# Shaping a Minibinder for a Lipid-Transfer Superfamily Protein

The target is a Brassicaceae protein of the bifunctional inhibitor/lipid-transfer protein/seed storage 2S albumin superfamily, or possibly one domain of it. The site considered here spans several helices and neighboring loops, and mixes hydrophobic, polar and charged side chains.

Target sequence: MKEQIFCQFLVVMMLLSSSQIQGERCNDSGIEVLRGCPDSIDKELPTPPRPSQGCCTLVRIIGMECVCEVINKEIEAAIDMQKLVNVAAACGRPLAPGSQCGSYLVPGGMIRH

Starting sequence of the 80-residue minibinder: QSLAGLTPGERRRELRRQLQLEVNQLAFLPEMLSRHPSPRNARKKEGLYRRIYDKLLQIDPARAEEFAAYARRAEAADAA

All structures, and all effects on binding, are computed rather than measured. Each mutant is made from and compared with the parent, meaning the best design so far, and a substitution is carried forward only if it improves predicted binding.

## The binder's helical framework

The starting design has no reliably modelled position on the target, so the contacts of its residues are unknown. Asn24→Gln lengthens an amide side chain in the binder's first helix by one methylene group. This form is predicted to grip the target less tightly. Its placement is also uncertain, so no contact explains the loss.

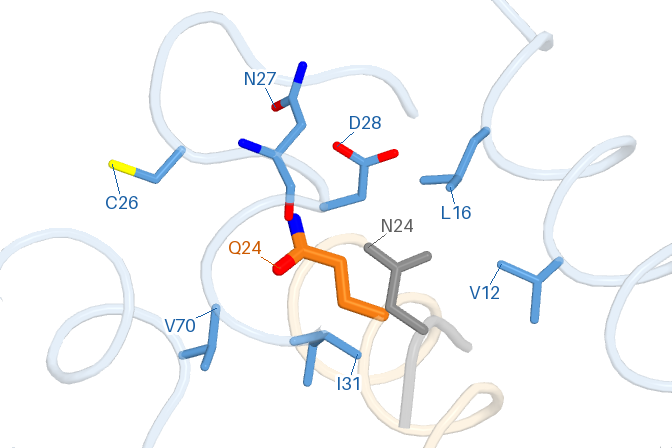
Asn24→Gln, with the old side chain in gray, the new one in orange, and target residues including Asn27, Asp28 and Ile31 in blue. Throughout, dashed lines are the polar contacts of just the one model drawn; the discussion ignores those that don't recur across predictions.

Tyr70→Ile exchanges an aromatic ring in the binder's third helix for a branched aliphatic group. Predicted binding holds about level. The complex remains poorly defined, and the parent keeps its tyrosine.

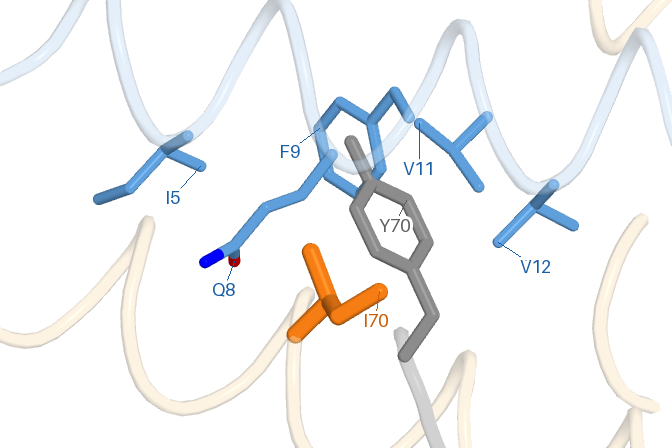
Tyr70→Ile, with target Ile5, Phe9 and Val12.

Leu33→Ala trims a side chain late in the first helix to a methyl group. The mutant underperforms the parent in modelled binding. It has no dependable pose from which to read a cause.

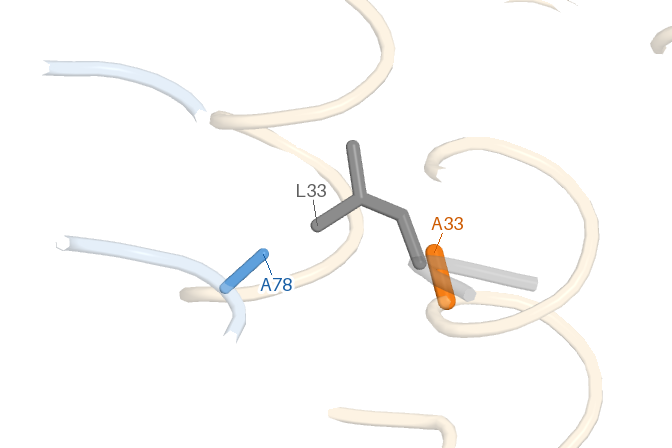
Leu33→Ala, with target Ala78.

Gln20→Phe replaces a polar amide in the first helix with an aromatic ring. Relative to the parent, the computed interaction is weaker. The added hydrophobic surface does not settle the binder on the target.

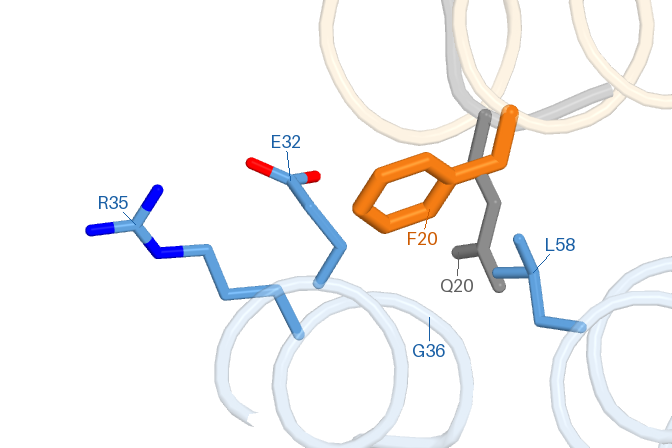
Gln20→Phe, with the parent overlaid on the mutant's pose beside target Glu32, Arg35 and Leu58.

Leu33→Ile preserves size and hydrophobicity but moves the branch point toward the backbone. Carrying it, the design is expected to be a weaker binder, again without a clear pose. Since alanine also falls short, leucine's particular shape may matter here.

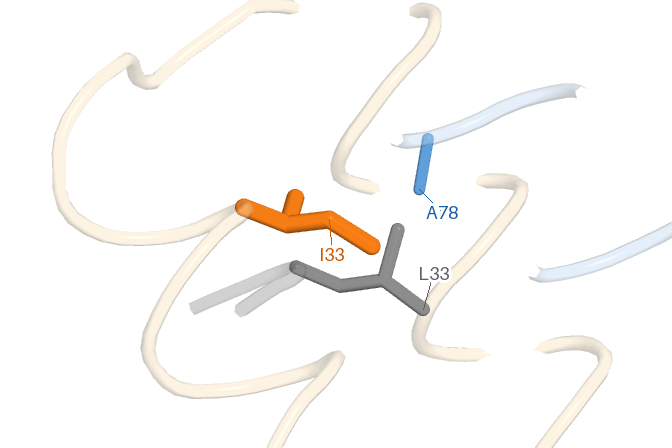
Leu33→Ile, with target Ala78.

Ala27→Leu enlarges a small hydrophobic side chain in the first helix. The predicted verdict on binding is strongly favorable, and this mutant becomes the parent. A well-defined complex appears, in which binder Leu27 makes a backbone hydrogen bond to target Arg35. Such a bond does not require leucine, so the larger side chain may act indirectly, perhaps by helping to seat the helix.

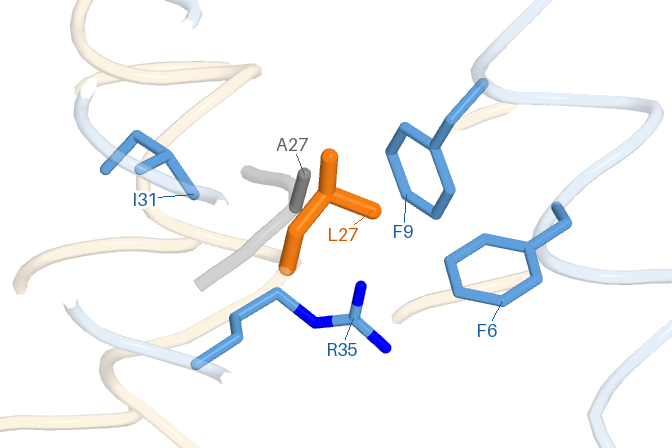
Ala27→Leu, with target Phe6, Phe9, Ile31 and Arg35.

## The acidic patch around target Asp42

His36→Tyr alters the binder loop just after the first helix, where histidine hydrogen-bonds to target Asp42 and lies against both Asp42 and Glu44. The tyrosine form is predicted to grip far less tightly. It loses the defined pose, possibly because the longer phenol cannot put a hydrogen-bond donor where the imidazole does.

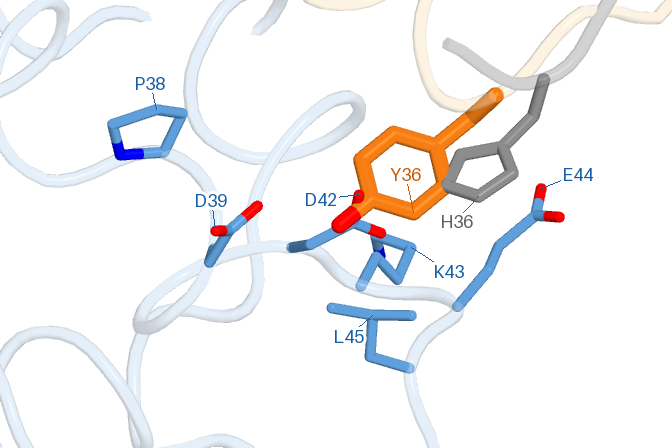
His36→Tyr, overlaid on the parent's pose with target Asp42, Lys43 and Glu44.

Arg35→Ile removes a binder arginine that rests on target Pro38 and forms salt bridges with Asp39 and Asp42. Computed binding worsens sharply. No reliable placement remains, which suggests that hydrophobic contact cannot replace a long, positive side chain reaching these carboxylates.

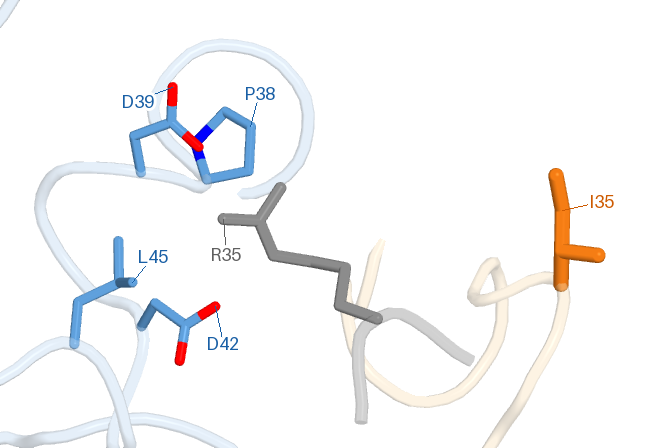
Binder Arg35→Ile, overlaid on the parent's pose with target Pro38, Asp39 and Asp42.

## The middle of the first helix

Gln25→Met changes a binder residue that hydrogen-bonds to target Asn72 and touches Ile75. The mutant falls far short of the parent in predicted binding, and its position becomes uncertain. Methionine has similar reach but no amide, so the missing hydrogen bond is a likely cause.

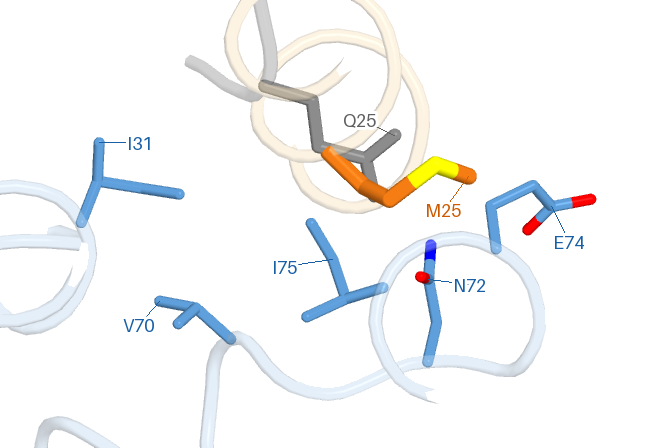
Gln25→Met, overlaid on the parent's pose with target Val70, Asn72 and Ile75.

Asn24→His puts a ring in place of the small amide that, in this parent, sits against target Asp28 and hydrogen-bonds to it. The modelled interaction becomes much weaker, with no trustworthy pose. Histidine can also donate a hydrogen bond, so its bulk or geometry is probably the obstacle.

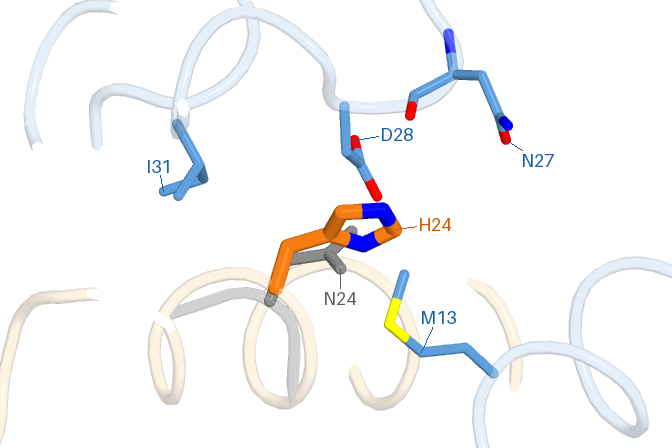
Asn24→His, overlaid on the parent's pose with target Asn27, Asp28 and Ile31.

Val23→Pro replaces a binder valine nestled against target Val12 and Leu16. With proline, the design is expected to be a far weaker binder. It no longer docks in a defined way. Proline lacks a backbone amide hydrogen and probably distorts the helix that carries most of the interface.

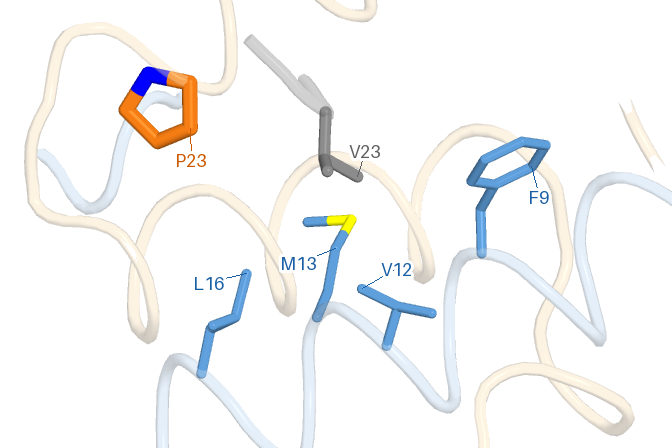
Val23→Pro, overlaid on the parent's pose with target Val12, Met13 and Leu16.

Phe28→Ser removes the binder ring that lies among target Leu34, Arg35, Ile75 and Ile79. The computed verdict is strongly unfavorable. The pose is lost, presumably because a small hydroxyl side chain cannot cover this largely hydrophobic surface.

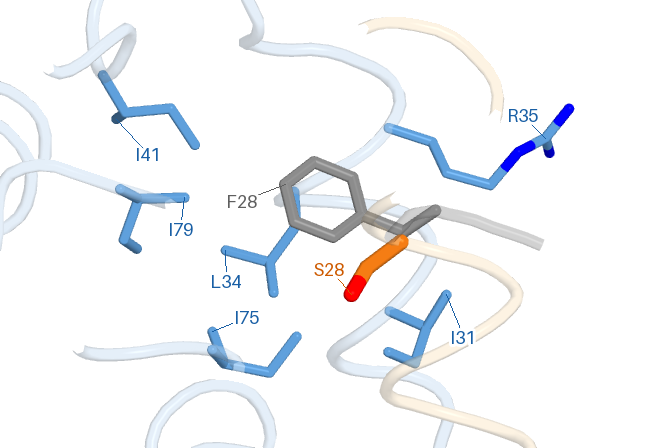
Phe28→Ser, overlaid on the parent's pose with target Leu34, Arg35, Ile75 and Ile79.

Glu31→Asn shortens and neutralizes a binder side chain that has no persistent target contact in this parent. This form is predicted to hold the target much less tightly. Asparagine finds no steady partner either, while binder Gln20 loses its contact with target Leu16 and its hydrogen bond to target Asn27. The effect appears indirect and may reflect asparagine's lower helix propensity.

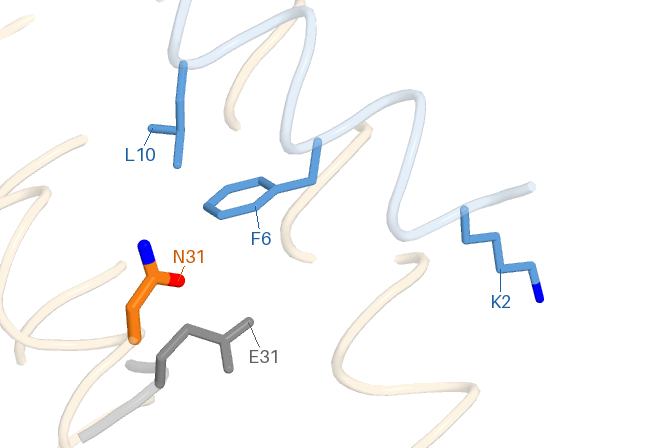
Glu31→Asn, with target Lys2, Phe6 and Leu10.

Asn24→Met swaps the amide bonded to target Asp28 for a flexible, nonpolar chain. Predicted binding worsens greatly, and the binder cannot be placed with confidence. Glutamine, histidine and methionine all trail asparagine, suggesting that this position needs both short reach and hydrogen bonding.

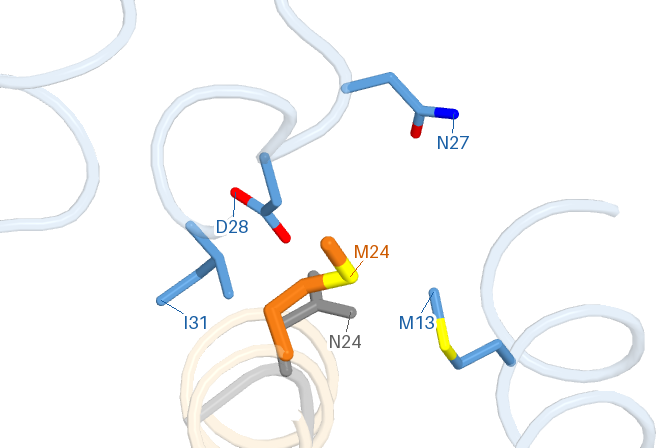
Asn24→Met, overlaid on the parent's pose with target Met13, Asp28 and Ile31.

## The amino-terminal side of the first helix

Gln18→Arg adds positive charge at a binder position with no lasting target contact. The mutant far outperforms the parent in modelled binding and replaces it, retaining Leu27.

Arg18 makes no steady target contact itself, but the pose shifts. Binder Glu14 gains a salt bridge with target Arg25, and binder Arg17 gains a hydrogen bond to target Asn27, although it also approaches the like charge of Arg25. Binder Gln20 releases target Leu16 and Asn27, and binder Leu21 leaves target Val70. The new polar pairs plausibly outweigh these costs, but the contacts do not reveal how Arg18 brings about the shift.

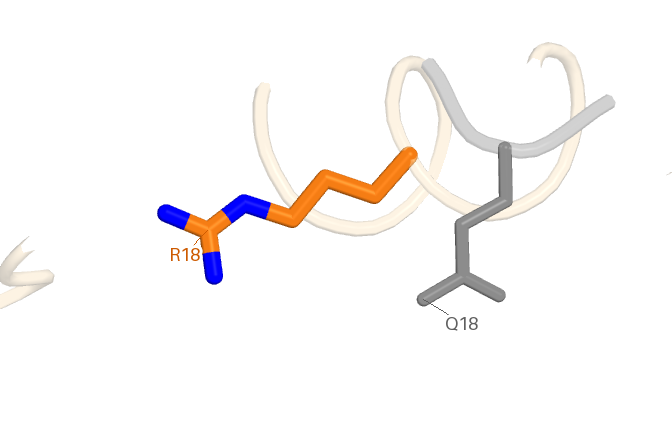
Gln18→Arg, with no target residue near enough to be drawn.

## The surface around target Ile75

Gln25→His changes a binder glutamine that now hydrogen-bonds to the backbone of target Val70 while touching Ile75. Relative to the parent, the predicted interaction is far weaker. Histidine keeps the Ile75 contact but loses the hydrogen bond. Together with the methionine mutant, this suggests that packing alone is insufficient without a well-placed amide.

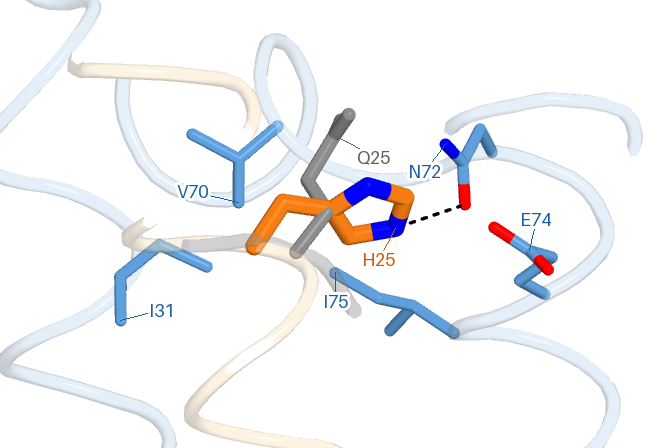
Gln25→His, with target Val70, Asn72 and Ile75.

Phe28→His substitutes a smaller, polar ring for the one contacting target Leu34, Arg35, Ile75 and Ile79. Carrying it, the design is expected to bind far more weakly. As with serine, no defined pose survives, so this surface probably needs hydrophobic bulk and not merely a ring.

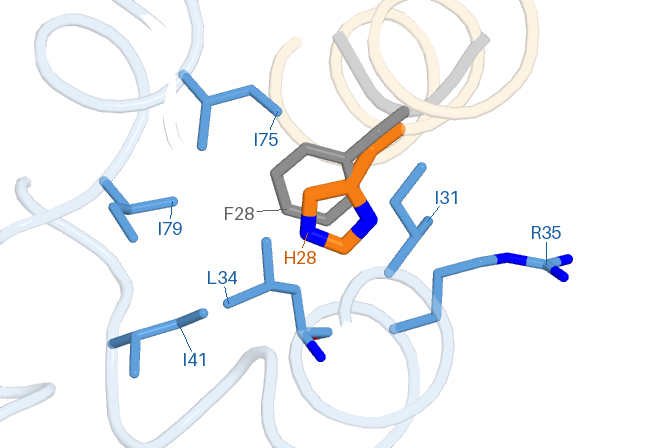
Phe28→His, overlaid on the parent's pose with target Leu34, Arg35, Ile75 and Ile79.

## The whole interface

The best design is Gln18→Arg/Ala27→Leu, which is predicted to bind far better than the starting design and forms a confidently modelled interface.

Final sequence: QSLAGLTPGERRRELRRRLQLEVNQLLFLPEMLSRHPSPRNARKKEGLYRRIYDKLLQIDPARAEEFAAYARRAEAADAA

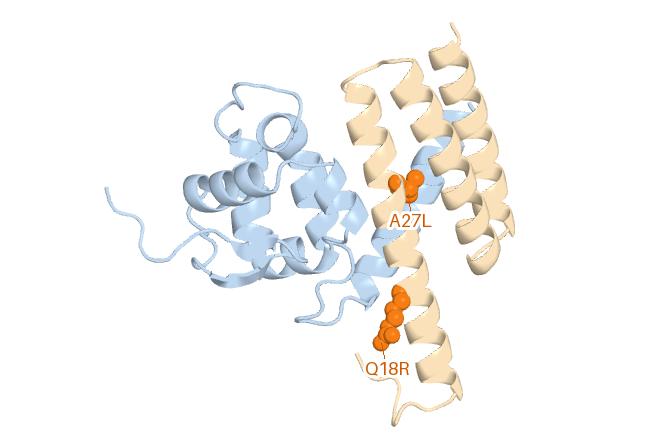
The final complex, with the target in pale blue, the binder in pale orange, and the substituted side chains Arg18 and Leu27 as orange spheres.

The predictions favor a helix with a hydrophobic center and polar flanks. At the center, binder Phe28 covers target Leu34, Arg35, Ile75 and Ile79, while binder Leu29 meets target Glu74 and Ile75. Beside them, amides of specific length are preferred: binder Asn24 for target Asp28, and binder Gln25 for the backbone of target Val70. The acidic patch around target Asp39 and Asp42 favors the positive charge of binder Arg35 and the hydrogen bond of binder His36.

The final model also has salt bridges from binder Glu14, Glu31 and Arg51 to target Arg25, Arg35 and Glu74, respectively, though their separate contributions are untested in this pose. Binder Arg18 and Leu27 are favored even though neither is among the final steady contacts, so positions outside the contact surface also deserve attention.

The predictions disfavor proline within the contact helix, small or polar replacements for binder Phe28, exchanging the amides at binder positions 24 and 25, asparagine at position 31, and removing the partners of the acidic patch.